User: The target is a bacterial Abi family protein. Its site is a mostly helical surface near the C-terminus, with adjoining loops, and the design is a 63-residue minibinder that meets it with two helices.

The target sequence: MTSTTKETIHAVRRVISTARMETYEAACQVVGDESPAALELYAWNAKVSGALMPPLHVCEVTVRNAVADVLEAIYGPLWPWSATFERSLPAGPMATALRQARDGCSSAGKVIPELSFHFWQRMFTSRYDVRLWQPHLLRVFPNLDAGKPVCQLRQAIYGDLEQVRKLRNRISHHEPIFMRDLTEDFQRIVGLVRMKCVVTTGWMLGHQHALALIQSRP

The starting binder: SLSDETVEKIVREKRRAFKTFLELFFGSGAKDLSEEQKRRSRRELKRAFERGLKEFAEQLRSS

A model of the two together, with the target as the first chain:
Amino acid sequence: MTSTTKETIHAVRRVISTARMETYEAACQVVGDESPAALELYAWNAKVSGALMPPLHVCEVTVRNAVADVLEAIYGPLWPWSATFERSLPAGPMATALRQARDGCSSAGKVIPELSFHFWQRMFTSRYDVRLWQPHLLRVFPNLDAGKPVCQLRQAIYGDLEQVRKLRNRISHHEPIFMRDLTEDFQRIVGLVRMKCVVTTGWMLGHQHALALIQSRP
Amino acid sequence: SLSDETVEKIVREKRRAFKTFLELFFGSGAKDLSEEQKRRSRRELKRAFERGLKEFAEQLRSS
């Protein structure tokens, strides 16, 4: 494997921009075009960002479909049009998001993918402990520890979703993630899928390529 | 389709990465579980992983 030349470093630095490359140069403790280390970290960061998208996808779909199951059980198959559900939402952005997502849709199944990750995460606030989580948390997430209070389990899920959302947002904006504890992030993703289904978790782990990259950072 | 040798190399790498992860996941990441719950959950997850890995390897050989 030929090492990256100064010509290559200079060309890539120009295209990506000096400002963006400075973040990686500082992390590697190198100056500009003197070492390939910053480009190697940049390339690794791009590769691991891409590799994390399939586990993040499975995690998001797992969580949102479990929440939708609860909403259907409580409000019926047309829950996105339920006035009672809409009134349960905090005024402002959440209610607006629901109305915008259902506009032009004819079924809950079409509304679900139109709602953001943040919308689904917000369903794990204490506002919904009595109506949603006390009766349904362990039903839709059967691998949670039934010996713990539902509010404690729900709060832990909210915290994990917050960290997963931050990671997902940085990836979608092409921002660096190498400063994060990606092992811990991957643990959160695995935990969120496993609380629903061990078989799905094993399947996901067999197909993903992110874990090896996380463990082999340059 | 990939050769058996190439598929076996990919499988070994995934197993190694999984094993390292599993120790961390049921070490610091699963503080809330009893030792019996940890043993049971570890076996269950390992079995599911091996099934998923086998299916993945079969797809690589047949694609």

Expert: All the structures and binding effects discussed here are predictions, and none is a measurement. Each mutant is compared with the parent, meaning the best design up to that point.

User: Binder S41, in helix 2, hydrogen bonds to target R194. Can you tell me whether S41Q damages the interface?

Expert: No, predicted binding benefits greatly. Q41 still hydrogen bonds to R194, so the contacts alone don't explain the gain. A longer, flexible amide may reach the arginine with better geometry. S41Q is carried forward.

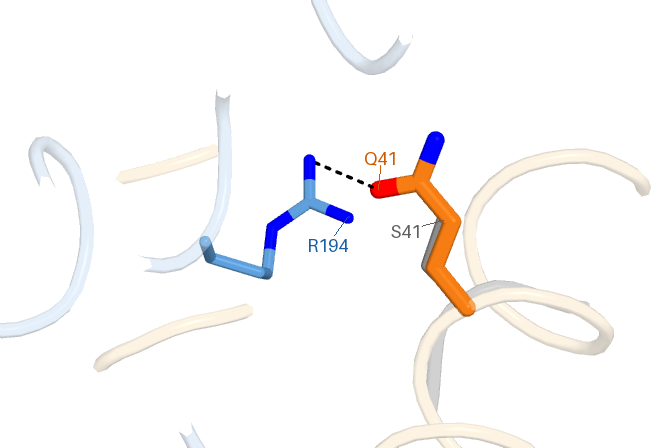
S41Q beside target R194, with the old side chain in gray, the new one in orange and the target in blue. Throughout, dashed lines are the polar contacts of just the one model drawn; the discussion ignores those that don't recur across predictions.

User: Binder F21, in helix 1, nestles against target F186, Q187, V190 and L211. Is the F21Y mutant predicted to bind more strongly?

Expert: No, it is predicted to bind far more weakly. The mutant cannot be placed reliably on the target, so its contacts are unknown. The added hydroxyl plausibly costs too much to bury in this mostly hydrophobic patch. F21 stays.

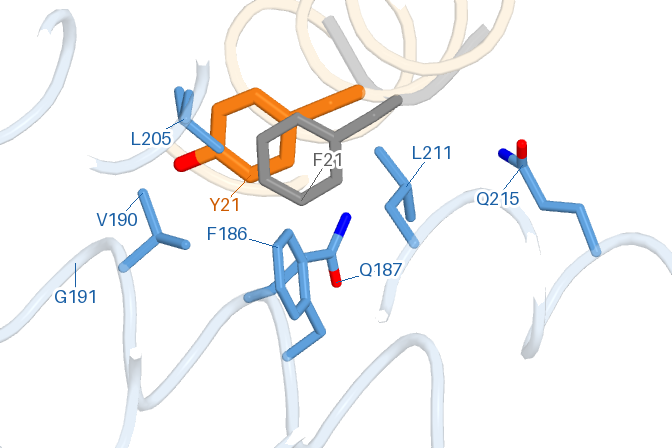
F21Y among target F186, Q187, V190, G191, L205, L211 and Q215.

User: Binder F49, in helix 2, rests on target L205 and G206. Determine whether binding rises after F49L.

Expert: No, computed binding falls. L49 keeps L205 but loses G206, and elsewhere binder E13 and D32 stop packing against target A212 and K148, respectively. Glycine leaves its backbone exposed, and a broad ring probably covers that surface better than leucine does. The parent keeps F49.

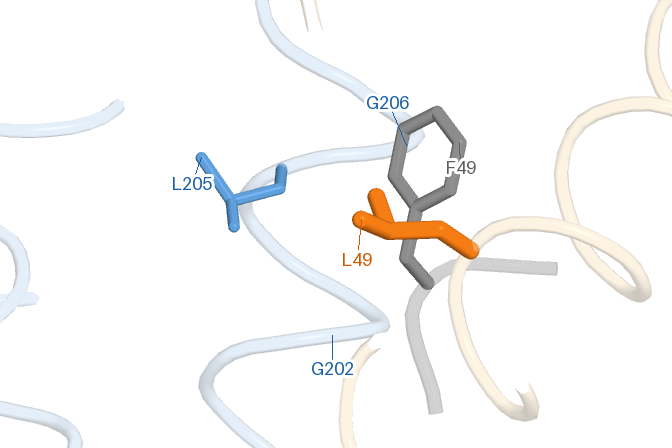
F49L with target G202, L205 and G206.

User: Binder E55, in helix 2, only grazes target W203 and H207. Following E55R, how does the mutant compare with the parent?

Expert: It is expected to bind far worse, and no dependable bound arrangement emerges. Such light original contacts don't account for the drop, though reversing the charge may upset the electrostatics within the binder or across the interface. The replacement is dropped.

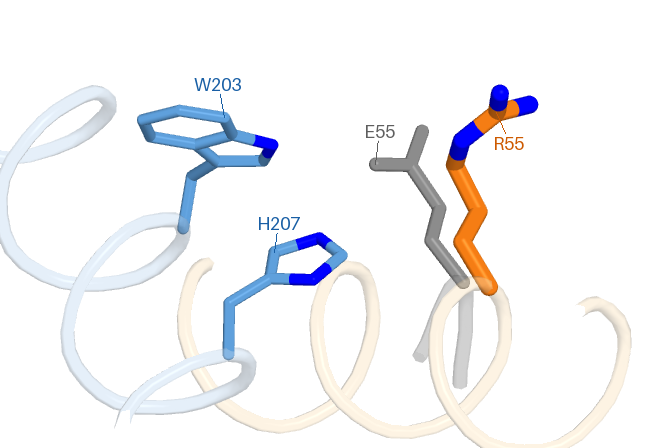
E55R near target W203 and H207.

User: The parent's Q41 hydrogen bonds to target R194. Tell me whether Q41H affects binding.

Expert: It seems to: modelled binding weakens. H41 retains a hydrogen bond to R194 and adds packing against target N143, so an extra contact need not help. The rigid ring may position its hydrogen bond less well than glutamine can. Q41 remains.

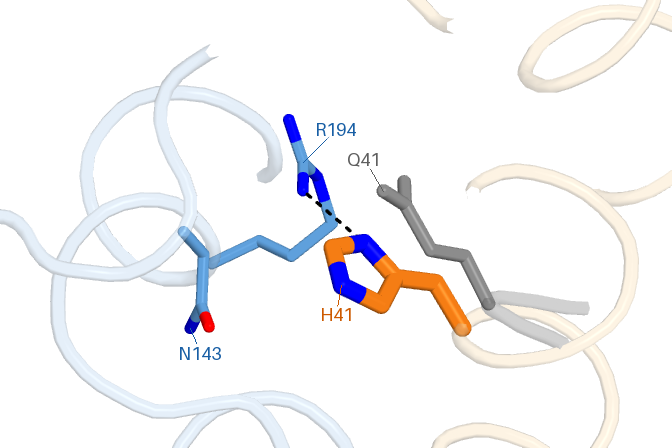
Q41H with target N143 and R194.

User: Binder A17, in helix 1, sits against target L211 and A212, and has a backbone hydrogen bond to Q215. How does A17N alter recognition of the target?

Expert: Predicted recognition worsens. N17 lies against L211, A212 and Q215, but the hydrogen bond is gone, as is the packing of binder E13 on target A212. A larger, polar side chain probably fits poorly where the helix approaches a nonpolar surface so closely. A17 is kept.

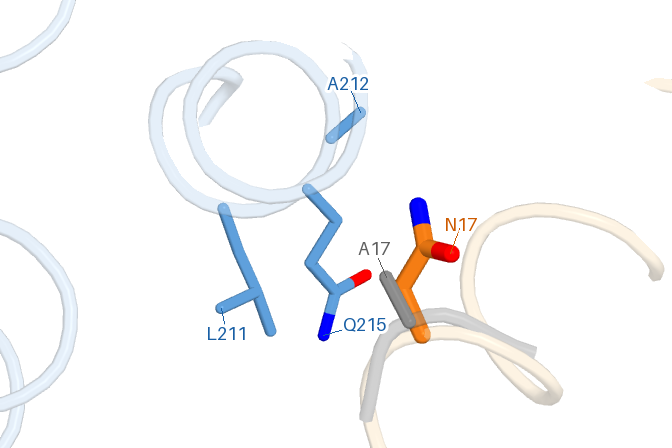
A17N beside target L211, A212 and Q215.

User: Binder Q59, late in helix 2, just brushes target H207. Would you be able to tell me whether Q59R damages the interface?

Expert: Yes, binding is predicted to suffer badly. R59 brushes H207 just as lightly, leaving the loss unexplained by contacts. As with E55R, added positive charge may be unwelcome along this stretch. The parent is unchanged.

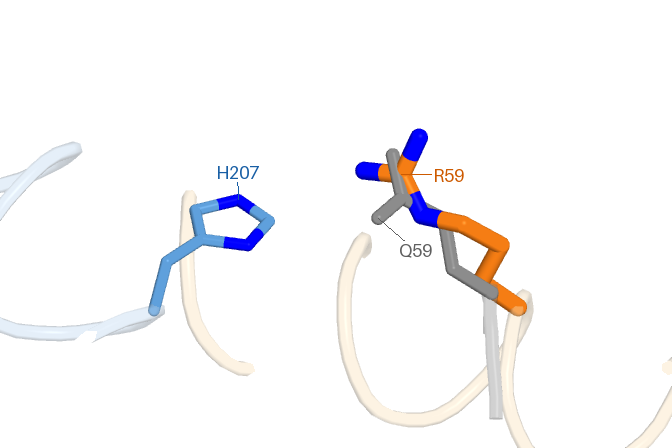
Q59R near target H207.

User: Binder F25, in helix 1, lies across target Q187, V190, G191 and R194. Is the F25Q mutant expected to bind more strongly?

Expert: No, it appears far weaker in the prediction. Q25 only skims those residues, and binder D32 loses its packing against target K148. A slim polar chain presumably cannot replace the wide face that an aromatic ring lays on this helix. The replacement is not kept.

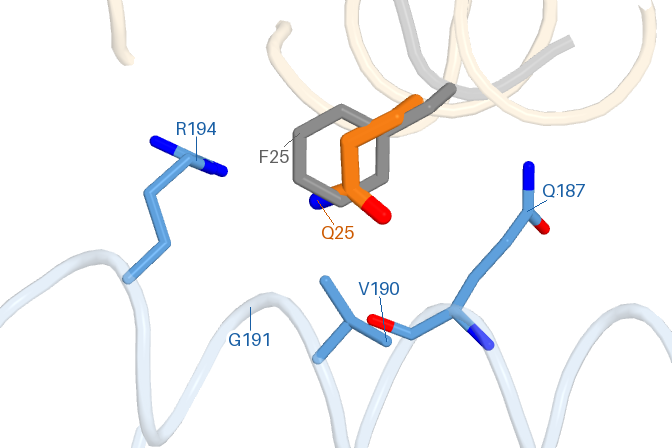
F25Q with target Q187, V190, G191 and R194.

User: In the parent, T20 of helix 1 makes only slight contact with target Q215. Does binding rise after T20I?

Expert: No, computed binding stays about flat. I20 packs more closely against Q215, but a hydrophobic group meeting a polar side chain, probably at the rim of the site, may earn little. T20 stays.

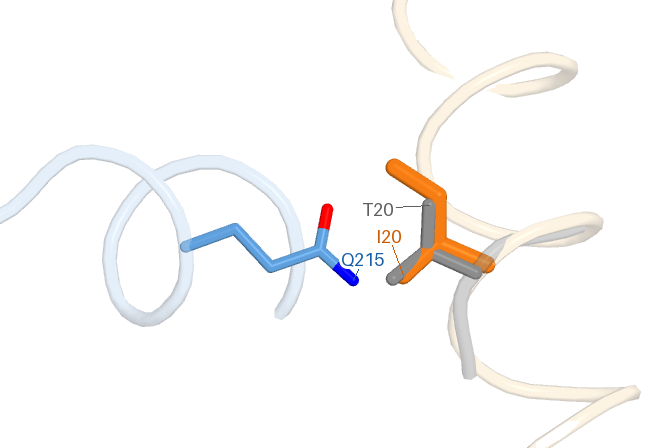
T20I beside target Q215.

User: Binder F56, in helix 2, leans on target H207 and H209. After F56W, how does binding compare with the parent's?

Expert: It is modelled as worse. W56 keeps both histidines and also reaches target G206, so lost contacts are not the explanation. The bulkier ring system may be harder to seat without strain. F56 is retained.

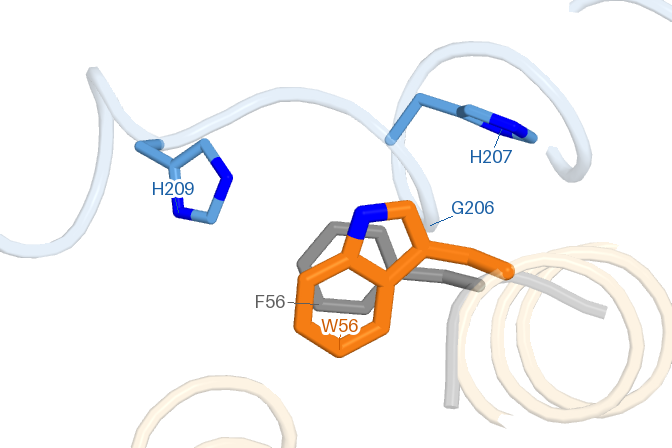
F56W with target G206, H207 and H209.

User: Back at binder T20, with its glancing contact to target Q215, tell me whether T20Y affects binding.

Expert: It doesn't appear to: predicted binding is about the same. Y20 also hardly meets Q215. With threonine, isoleucine and tyrosine faring alike, this side chain probably contributes little. The parent stands.

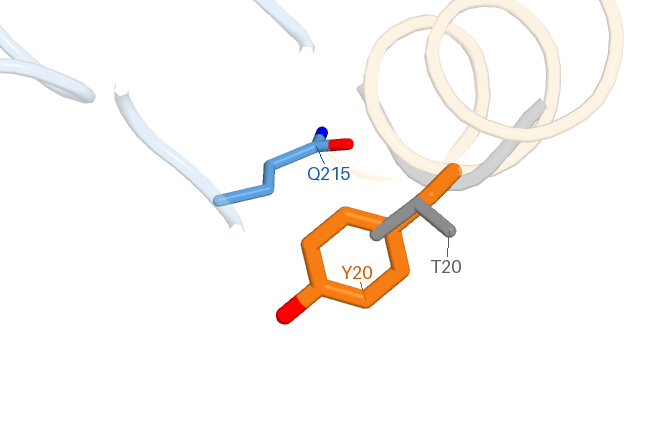
T20Y near target Q215.

User: Binder G52, in helix 2, scarcely reaches target W203, G206 and H207. How does G52A change the way the binder recognises the target?

Expert: Recognition is predicted to improve. A52 packs against W203. The new methyl group likely fills a small gap beside the tryptophan, and since alanine favors a helix more than glycine does, it may also steady the binder. G52A joins S41Q in the parent.

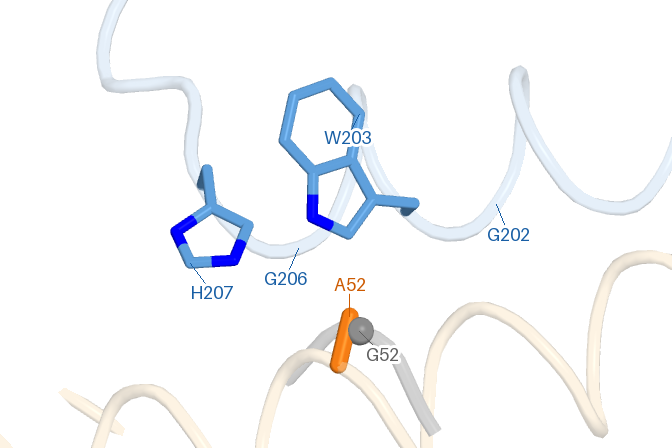
G52A among target G202, W203, G206 and H207.

User: Binder F25 still covers target Q187, V190, G191 and R194. Can you say whether F25Y harms the interface?

Expert: No, modelled binding benefits. Y25 no longer packs against G191, but holds Q187, V190 and R194 and adds a hydrogen bond to R194. Binder Q37 also gains a hydrogen bond to the backbone of target L144. Taken with F25Q, this suggests that a polar group helps here provided the ring remains. F25Y is carried forward.

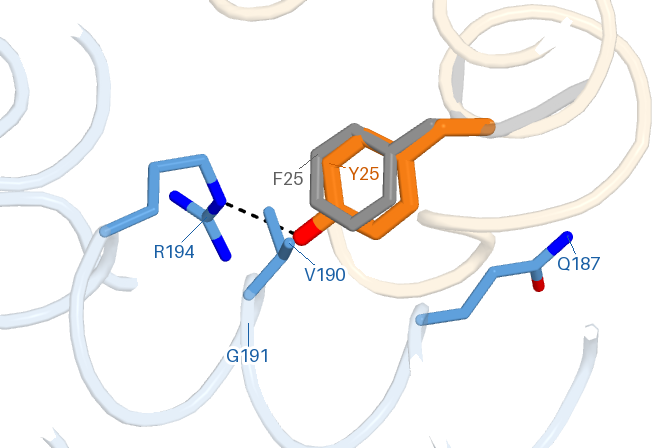
F25Y with target Q187, V190, G191 and R194.

User: Binder Q41 now packs against target N143 and V198, and hydrogen bonds to R194 and the N143 backbone. Is the Q41D mutant predicted to bind more tightly?

Expert: No, it is predicted to bind more weakly. D41 forms a salt bridge with R194 and keeps V198, but loses N143. Binder Q37 switches its hydrogen bond from the backbone of target L144 to that of N143 and stops packing against D145. Aspartate is shorter and lacks an amide donor, so it probably cannot link the target's loop and helix as glutamine does. Q41 stays.

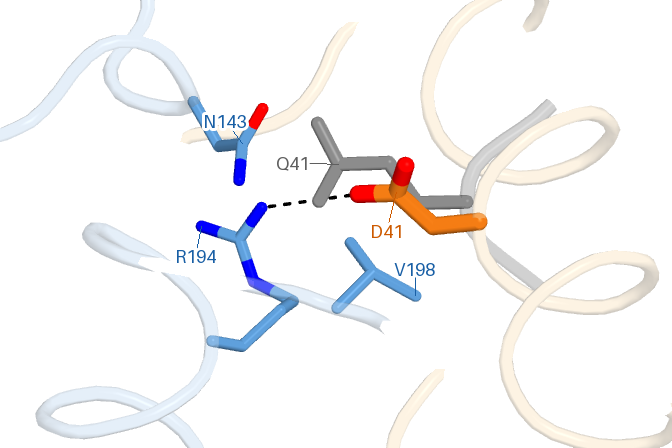
Q41D with target N143, R194 and V198.

User: Binder A48, in helix 2, is tucked against target V199 and G202. Determine whether binding rises after A48M.

Expert: No, it falls in the prediction. M48 keeps V199 but loses G202. The helices likely run close enough here to suit a methyl group, forcing a long side chain to turn away. A48 is kept.

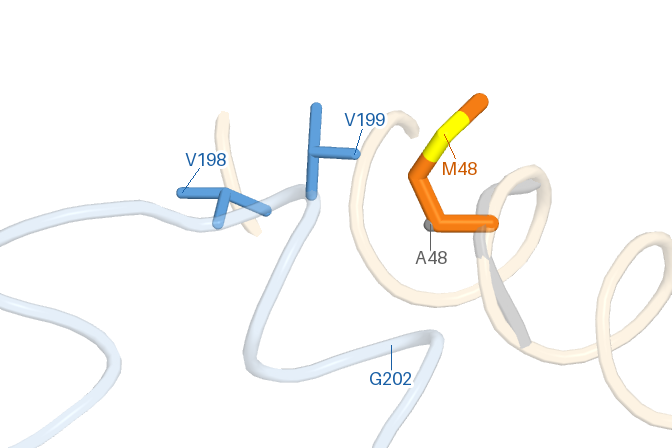
A48M beside target V198, V199 and G202.

User: Binder D32, in the loop between the helices, lightly touches target D145, K148 and A156. Following D32I, how does the mutant fare against the parent?

Expert: It is computed to bind far worse. I32 has only faint contact with D145 and K148, a change too small to explain the result. Aspartate forms a salt bridge with K148 in the starting design, so its charge may still matter, or it may support the loop's shape. D32 remains.

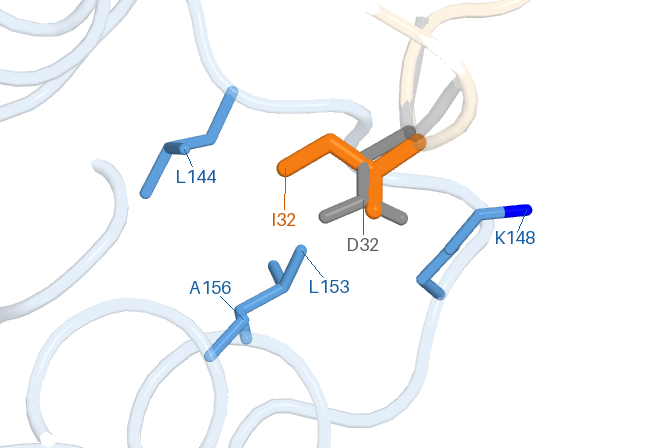
D32I with target L144, K148, L153 and A156.

User: Which design comes out best overall?

Expert: The best is S41Q/G52A/F25Y. It is predicted to bind far better than the starting binder, and its interface is modelled with confidence.

Its sequence: SLSDETVEKIVREKRRAFKTFLELYFGSGAKDLSEEQKRRQRRELKRAFERALKEFAEQLRSS

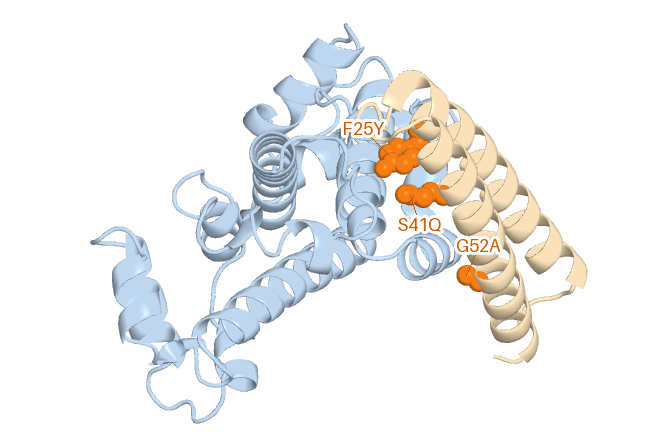
The whole final complex, with the target in pale blue, the binder in pale orange and the S41Q/G52A/F25Y side chains as orange spheres.

User: What does this target want from a binder?

Expert: The predictions favor an aromatic, largely hydrophobic face. Binder F21 fills the patch around target F186, V190 and L211, binder F49 covers target L205 and G206, and binder F56 meets target H207 and H209. Phenylalanine is preferred to the single alternative tried at each. Binder F18 and L45 add packing on target L205, though neither is varied.

Small side chains are favored where the helices seem to approach closely, with alanine at binder positions 17, 48 and 52. Around target R194, the preference is for neutral hydrogen-bonding partners: tyrosine at binder position 25, and glutamine at 41, which also reaches the target's loop at N143. Binder position 20 looks tolerant.

The predictions argue against a hydroxyl on the binder's ring at 21, loss of the ring at 25 or 49, and extra bulk at 17, 48 or 56. They also disfavor trading Q41 for histidine or aspartate. Even lightly contacting binder positions call for care: arginine at 55 or 59 and isoleucine at 32 are each expected to weaken binding sharply.